The patch of epoxyqueuosine reductase QueH, from Eubacteriales, that this binder covers is made mostly of helix, with strand and loop along one side. Charged side chains of both signs surround a few greasy ones, so a binder needs matching charges as well as oily contact. The binder is a minibinder of 64 residues. All structures here are computer models, and every effect on binding is a calculated estimate, not a laboratory result.

Target sequence: MNLLLHVCCGPCSLYVIDDIRETFKDCKITGMFANPNIHPYDEFQRRMENAQIALKNKDVPLVCVDDFDMEKWEKYEQDRKSRCKMCYTIRLERVADYAKENGFTHFTTTLLVSPYQDHEMIKEIGERFADKNDLIFVYRDFSKGFREGQKQAREMRLYRQKYCGCIKSLYEK
Starting binder sequence: MKTIEERYEEEYEAMNKENHELIGKKEVLLSKYFPDYWAVVYTFRSKKKPERRYNIRVIEEIKR

Folding the sequences together gives this model.
Amino acid sequence: MNLLLHVCCGPCSLYVIDDIRETFKDCKITGMFANPNIHPYDEFQRRMENAQIALKNKDVPLVCVDDFDMEKWEKYEQDRKSRCKMCYTIRLERVADYAKENGFTHFTTTLLVSPYQDHEMIKEIGERFADKNDLIFVYRDFSKGFREGQKQAREMRLYRQKYCGCIKSLYEK
Amino acid sequence: MKTIEERYEEEYEAMNKENHELIGKKEVLLSKYFPDYWAVVYTFRSKKKPERRYNIRVIEEIKR
């Protein structure tokens, strides 16, 4: 099993990596930071750096995408649910494309550790891109590990973010 | 404990080199938030979608 893990942030990845390794004993995991939705650029860099620390501590390789894009979110004029659907779609498409191009068989996302994310929408989008690319989207509700992941993040002194990531969510809080 | 070169080679070997081209390398401190780490950043371009750029970022703790 060769699995590409979308990494939305460092803290989110910690429990998810442990859960995947425990559940799928022969799974090779590679992380991918693909989050054009994180703004401003300093926050984007900070979350990427923290993901590098987190994955280094779990001995998981990380590929980062140089894909910061504030303009697309600034221009988005529809409601929050539609915006979040766009955001999930862009990120999961990039993960699936990379997985297909580089011989991965499975992919999933650390977004699924958060009880505040739309799990049904993520699952629907992930499975659609899996079918399109002859991949398997691994849906697991990782949210039971949300607190454990936060605990590990504190022990590693990781940055724990205060908003979803995008410019719109920054001002909505 | 793996060296930076060993970690780079592991991550680089995981990438499909027939589909990607190395276009840059730089060495930097990781950030002001992690002053005890430094990083080597290797930048690749997808040959099939040249607008897509990927980083392999190898970080090490400064042990002092």
């Amino acid at each position: 099993m060769n699995l590409l893990l979308h990494v939305c942030c460092g803290p989110c990845s910690l429990y998810v990596i442990d859960d995947i390794r425990e559940t799928f004993k022969d799974c090779k995991i590679t992380g991918m930071f693909a989050n054009p939705n994180i703004h401003p650029y300093d926050e984007f860099q900070r979350r990427m750096e923290n993901a590098q620390i987190a994955l280094k501590n779990k001995d998981v390789p990380l590929v980062c995408v140089d894909d910061f894009d504030m303009e697309k979110w600034e221009k988005y004029e529809q409601d929050r649910k539609s915006r979040c659907k766009m955001c999930y779609t862009i990120r999961l498409e990039r993960v699936a494309d990379y997985a297909k191009e580089n011989g991965f068989t499975h992919f999933t996302t650390t977004l699924l550790v958060s009880p505040y994310q739309d799990h049904e929408m993520i699952k629907e989008i992930g499975e659609r891109f899996a079918d399109k690319n002859d991949l398997i989207f691994v849906y697991r509700d990782f949210s039971k590990g949300f607190r454990e992941g936060q605990k590990q993040a504190r022990e590693m002194r990781l940055y724990r973010q205060k908003y979803c990531g995008c410019i719109k969510s920054l001002y909505e809080k | 404990m793996k060296t930076i070169e060993e970690r780079y080679e592991e991550e680089y070997e995981a990438m499909n080199k027939e589909n990607h081209e190395l276009i840059g390398k730089k060495e930097v401190l990781l950030s002001k938030y992690f002053p005890d780490y430094w990083a080597v950043v290797y930048t690749f371009r997808s040959k099939k979608k040249p607008e897509r750029r990927y980083n392999i970022r190898v970080i090490e703790e400064i042990k002092r």

On the target, Asp42, Glu49, Asp97 and Glu101 supplied negative charge, Arg46 and Lys56 positive charge, and Ile53, Val63, Cys64 and Val65 the greasier ground. The starting binder met them with its first helix, its loops and its strands.

The first mutant carried one replacement, Arg57→Lys, on the binder's third strand. It was predicted to bind worse. Arg57 had lain against the target's Met48, Gln52 and Cys64 and hydrogen-bonded to Gln52; the model did not place Lys57 clearly enough to read its contacts. Lysine keeps the positive charge but lacks arginine's broad, flat end group, which may be what this spot used. Arg57 stayed.

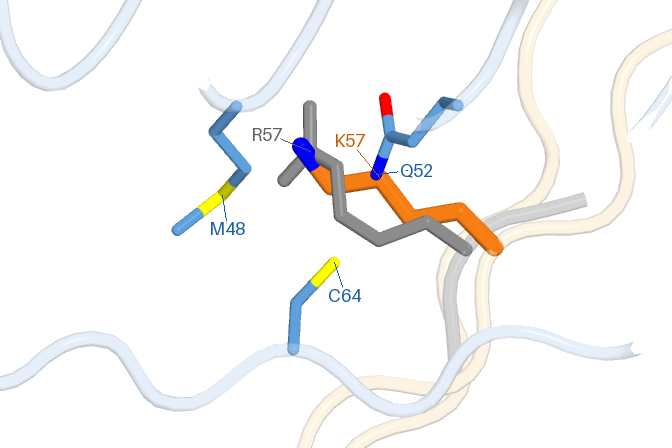
Arg57→Lys, with the old side chain in gray, the new one in orange and the target's Met48, Gln52 and Cys64 in blue. Here and below, any dashes link polar atoms that lie close in one sampled model; only those that persist from model to model count as bonds in the text.

The next mutant combined four replacements: Asn16→Thr in a loop, Tyr37→Trp on the second strand, and Arg52→Leu and Glu60→Gln on the third. The set brought a predicted loss. Asn16 had hydrogen-bonded to the target at Glu101 and Asn102, Tyr37 had touched Ile53 and Lys56, and Arg52 and Glu60 had formed salt bridges with Asp97 and Lys56. None of the new side chains was reliably placed. Two replacements removed a charge facing an opposite one, a plausible part of the loss, though the four cannot be separated. None was kept.

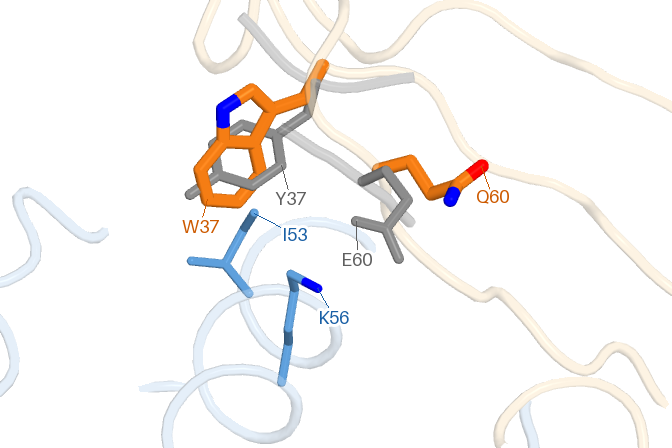
Tyr37→Trp and Glu60→Gln, laid onto the earlier design's pose, near the target's Ile53 and Lys56.

Glu11→His, on the first helix, came next. It was predicted to be neutral. Glu11 had rested on the target's Pro61, and the position of His11 was uncertain. Proline offers no charge for glutamate to pair with, so giving up that charge may have cost little. The best design so far kept Glu11.

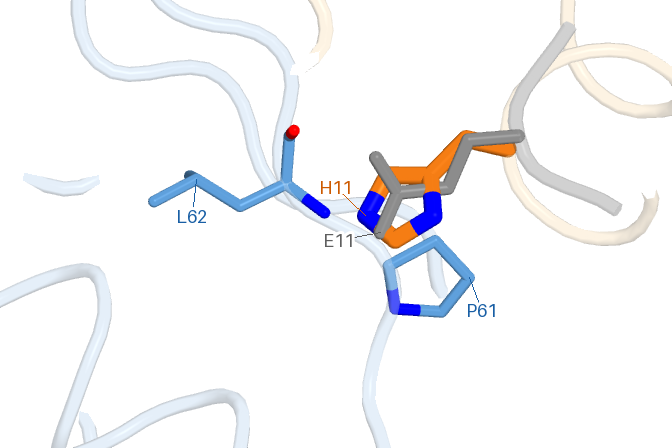
Glu11→His, beside the target's Pro61 and Leu62.

Lys26→Glu reversed a charge on the binder's first strand. The modelled interface improved greatly, and Glu26 was carried forward. Neither side chain held a steady contact with the target. Elsewhere, Ser31 gained contact with Gln45 and a backbone hydrogen bond to Glu49, and Tyr33 reached Asp42, while Leu30 lost Ile53 and Tyr37 lost Lys56. These mixed shifts do not explain so large a gain.

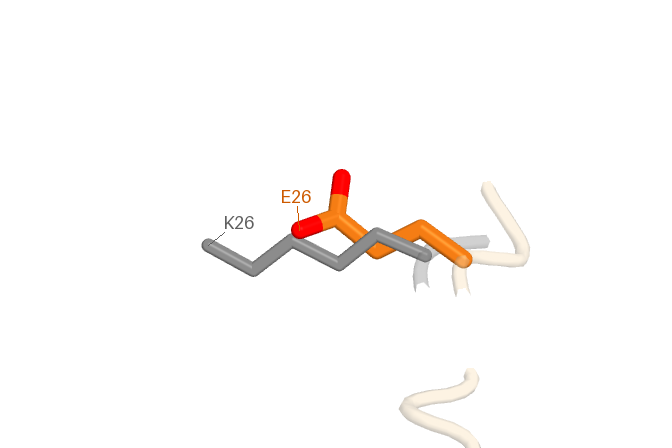
Lys26→Glu, with no target residue close enough to be drawn.

The following mutant joined Arg7→Asn on the first helix, Leu30→Trp in a loop, and Arg52→Lys and Ile59→Phe on the third strand. It was predicted to bind far worse. Arg7 had sat near the like charge of Lys56, Leu30 against Glu49, Arg52 in a salt bridge with Asp97, and Ile59 over Gln52, Ile53 and Lys56. The new contacts could not be read with confidence. The two larger aromatic side chains may have crowded the interface, but no single replacement can be blamed. All four were dropped.

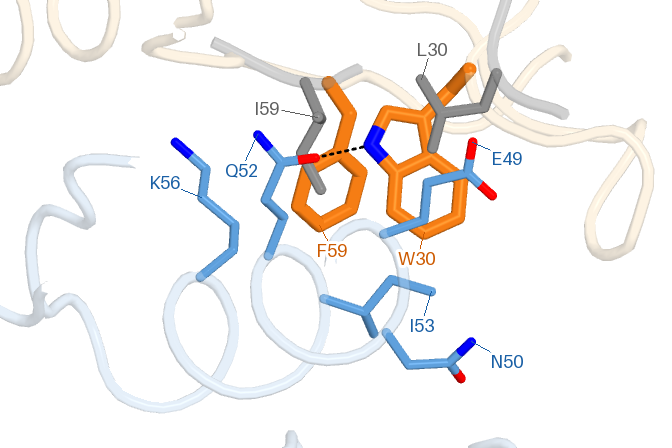
Leu30→Trp and Ile59→Phe, near the target's Glu49, Asn50, Gln52, Ile53 and Lys56.

Ser31→Arg placed a long, charged side chain in a loop. The result was a predicted loss. Ser31 had touched Gln45 and hydrogen-bonded to Glu49 through both side chain and backbone; Arg31 held no steady contact with the target. Lys32 gained a salt bridge with Asp42, but Phe34 lost its contact with Arg46. Arginine was probably too big to take over serine's close fit. Ser31 remained.

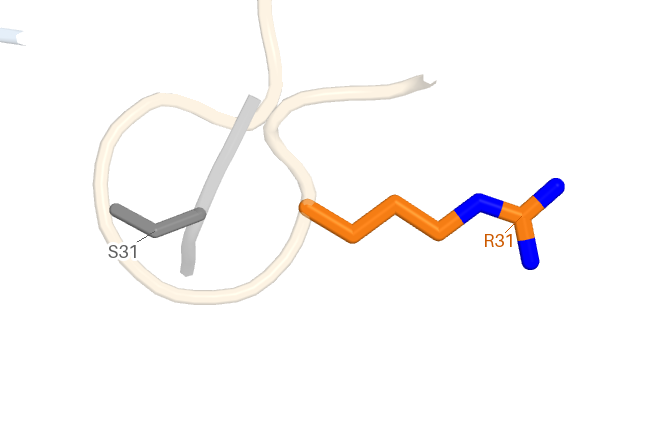
Ser31→Arg, with the old binder laid onto the new pose and no target residue close enough to be drawn.

Another combined mutant held Asn16→Thr, Leu30→Thr and Lys49→Ile, all in loops, and Ile59→Val on the third strand. Together they were predicted to be deleterious. Thr16 kept only a faint touch on Asn102, Thr30 lost Glu49, and Ile49 lost the salt bridge Lys49 had made with Asp97. Val59 still met Gln52 and made a backbone hydrogen bond to Lys56, but no longer packed against Ile53 or Lys56. A plain reading is that smaller or uncharged side chains left contacts unfilled, in shares that cannot be assigned. The design was left unchanged.

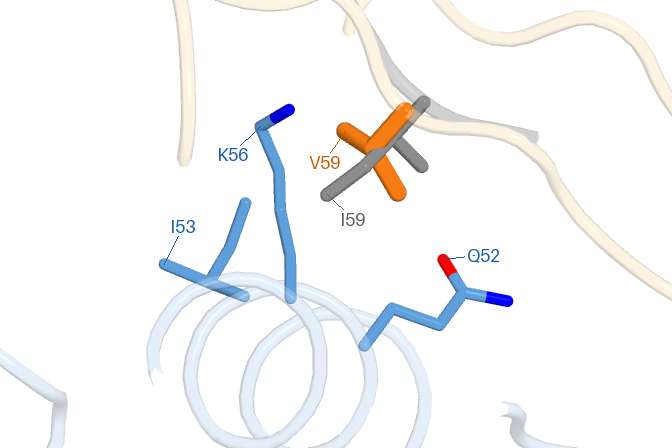
Ile59→Val, near the target's Gln52, Ile53 and Lys56.

Phe34→Arg exchanged a loop aromatic for a positive charge. This mutant was predicted to bind worse. Phe34 had covered Arg46, Glu49, Asn50 and Ile53; Arg34 kept only Ile53. Ser31 also lost Gln45 and its backbone hydrogen bond to Glu49, and Arg57 lost its hydrogen bond to Gln52. A charged side chain beside Arg46 likely suited the spot less than a greasy ring. Phe34 was retained.

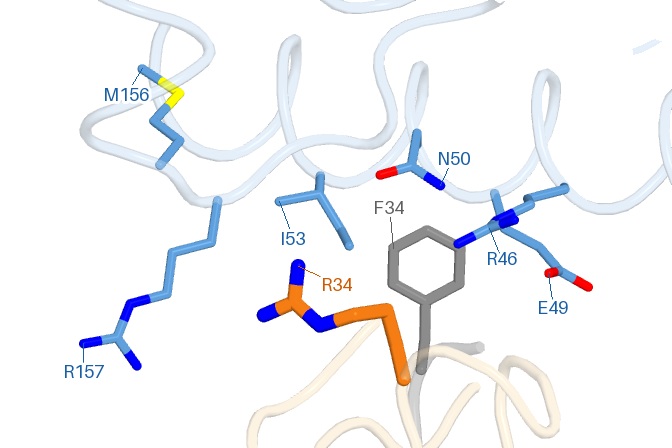
Phe34→Arg, near the target's Arg46, Glu49, Asn50, Ile53, Met156 and Arg157.

Asn16→Arg tested the same loop position on its own. The modelled interface deteriorated. Arg16 kept the backbone hydrogen bond to Asn102 and the packing there, but the side chain's hydrogen bond to the backbone of Glu101 was gone. Losing that bond may have outweighed any attraction between arginine and the acidic Glu101. Asn16 stayed in place.

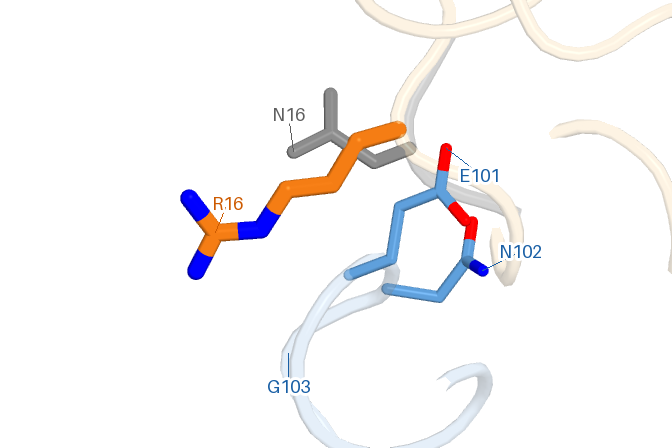
Asn16→Arg, near the target's Glu101, Asn102 and Gly103.

Tyr33→Val trimmed a loop aromatic. Predicted binding was about the same. Tyr33 had hydrogen-bonded to Asp42 and packed on it and Arg46; Val33 kept Arg46, met the target's Tyr159 and made a backbone hydrogen bond to Glu49. Lys32 also formed a salt bridge with Asp42, which may have made up for the lost hydrogen bond. With no gain, Tyr33 was kept.

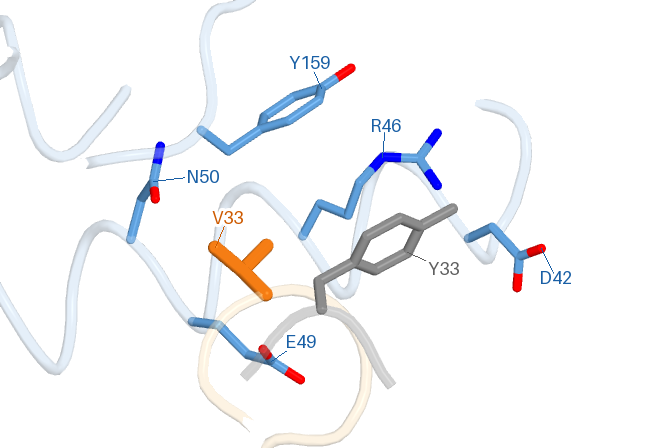
Tyr33→Val, near the target's Asp42, Arg46, Glu49, Asn50 and Tyr159.

Ser46→His enlarged a small polar side chain on the second strand. It led to a predicted loss. Ser46 had hydrogen-bonded to Glu101, whereas His46 only packed on it. Lys49 also lost its salt bridge with Asp97, and Arg57 its contact with Met48. The bulkier ring may have disturbed these neighbours. Ser46 was not given up.

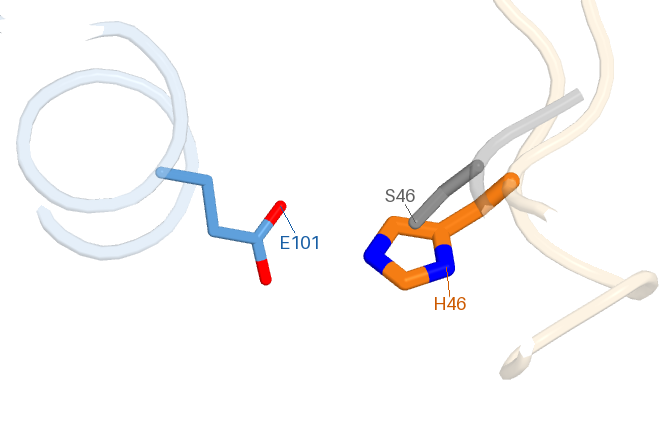
Ser46→His, beside the target's Glu101.

The next mutant brought together Ser31→Arg and Tyr33→Glu in a loop, Ser46→Trp on the second strand and Ile59→Gln on the third. It was predicted to bind far worse. The old side chains had met Gln45 and Glu49, Asp42 and Arg46, Glu101, and the Gln52, Ile53 and Lys56 group, in that order; no new contact was clear. Putting polar glutamine where isoleucine had met Ile53 may have contributed, but the set hides each share. None was adopted.

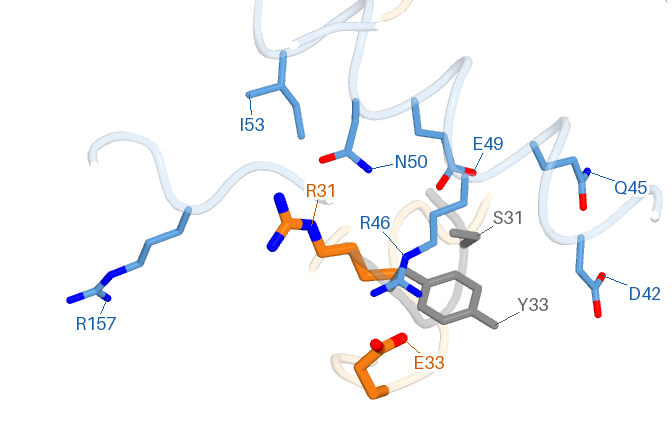
Ser31→Arg and Tyr33→Glu, near the target's Asp42, Gln45, Arg46, Glu49, Asn50, Ile53 and Arg157.

Asn16→Gly in a loop, His20→Tyr on the first strand, Trp38→Tyr on the second and Asn55→Arg on the third were then tried together. The mutant was predicted to be strongly deleterious. Asn16 had bonded to Glu101 and Asn102, His20 had packed on Glu101, and Asn55 had paired backbone to backbone with Cys64; Trp38 had no steady target contact. The new poses were unclear. Glycine has no side chain to replace asparagine's hydrogen bond, one possible cause among four. All were discarded.

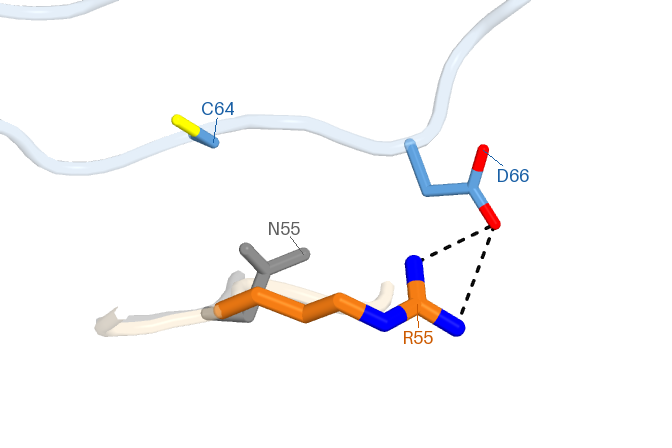
Asn55→Arg, in the four-replacement mutant with Asn16→Gly, near the target's Cys64 and Asp66.

A further set held Glu11→Tyr on the first helix, Lys49→Arg in a loop, and Asn55→Arg and Ile59→Leu on the third strand. It gave a predicted gain, and all four were carried forward. Tyr11 still rested on Pro61, and Leu59 still covered Gln52, Ile53 and Lys56. Arg49 made salt bridges with Asp97 and Glu101; Arg55 kept the backbone pairing with Cys64 and added a salt bridge with Asp66. Tyr54 lost Val63. The new charge pairs probably helped, though the gain belongs to the set.

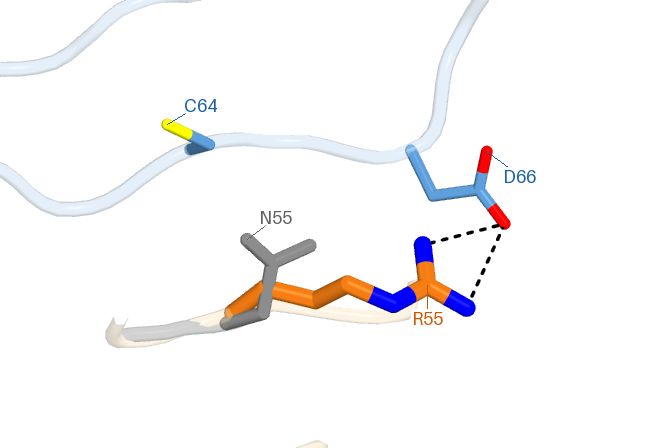
Asn55→Arg, in the mutant with Glu11→Tyr, near the target's Cys64 and Asp66.

Val58→Ile added a little greasy bulk on the third strand. The mutant was predicted to bind better, and Ile58 joined the best design so far. Neither side chain touched the target steadily. Tyr11 gained contact with Leu62, and Ser46 a hydrogen bond to Glu101, but the contacts do not show how the replacement caused this.

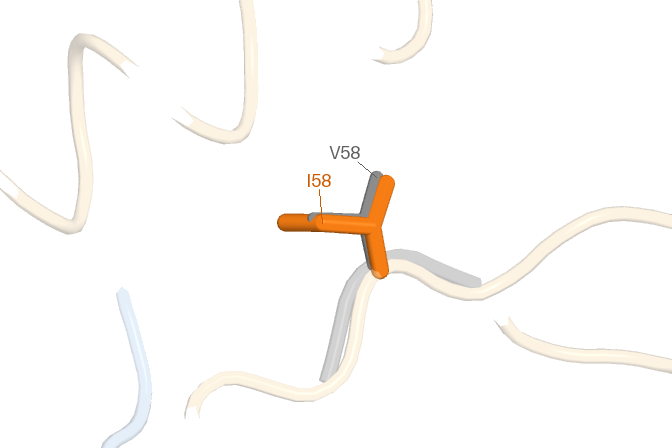
Val58→Ile, with no target residue close enough to be drawn.

Arg52→Lys was next tried alone on the third strand. A large predicted loss followed. Arg52 had by now packed on the target's Arg94 despite the like charge; Lys52 stayed near that charge without the packing. Asn19 and Lys48 lost Glu101, and Arg53 its backbone pairing with Asp66. Arginine's flat end group may stack where lysine's cannot. Arg52 was kept.

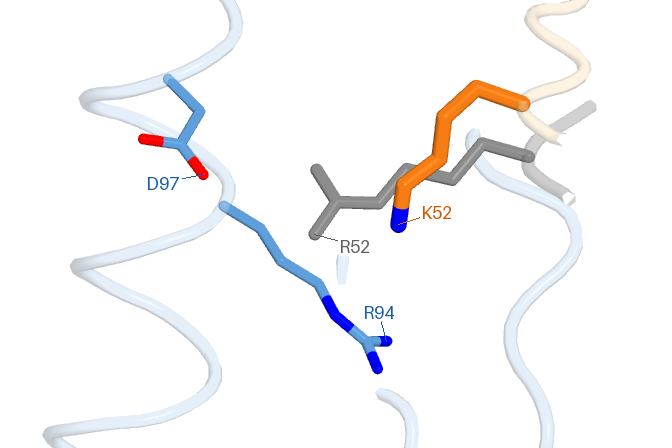
Arg52→Lys, near the target's Arg94 and Asp97.

The best design overall was therefore the one completed by Val58→Ile. It also held Glu26, Tyr11, Arg49, Arg55 and Leu59, and was predicted to bind far better than the start.

Final binder sequence: MKTIEERYEEYYEAMNKENHELIGKEEVLLSKYFPDYWAVVYTFRSKKRPERRYRIRILEEIKR

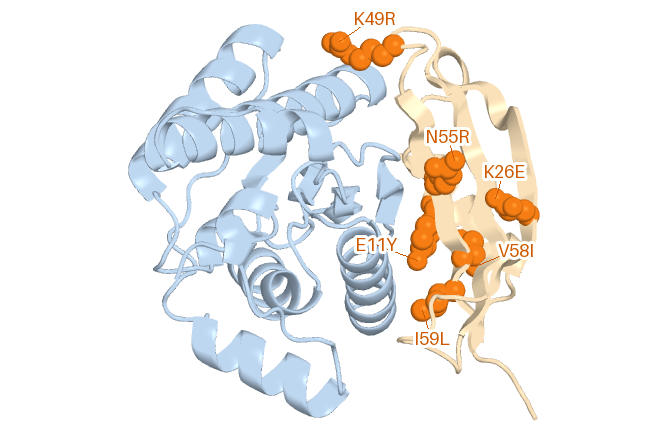
The whole final complex, with the target in pale blue, the binder in pale orange and the side chains that differ from the start as orange spheres.

Taken together, the predictions favored arginine at binder positions 52 and 57, where lysine alone did worse. They favored asparagine at 16, beside Glu101 and Asn102, and small serines at 31 and 46, near Glu49 and Glu101; larger replacements tested singly there lost. Position 34 wanted a greasy aromatic across Arg46 and Ile53, not a charge. Position 33 tolerated valine, and position 11 histidine.

Other lessons were less certain. Arginines at 49 and 55, facing Asp97 and Asp66, appeared in a winning set, yet Arg55 had also been in a badly losing one. Leucine at 59 won only in company, just as valine, phenylalanine and glutamine lost only in company. Glu26 and Ile58 helped without touching the target, so positions outside the contact surface deserved testing too. The predictions advised against swapping arginine for lysine as if they were equal, forcing bulk into the serine sites, or giving up charge pairs with the target's acids.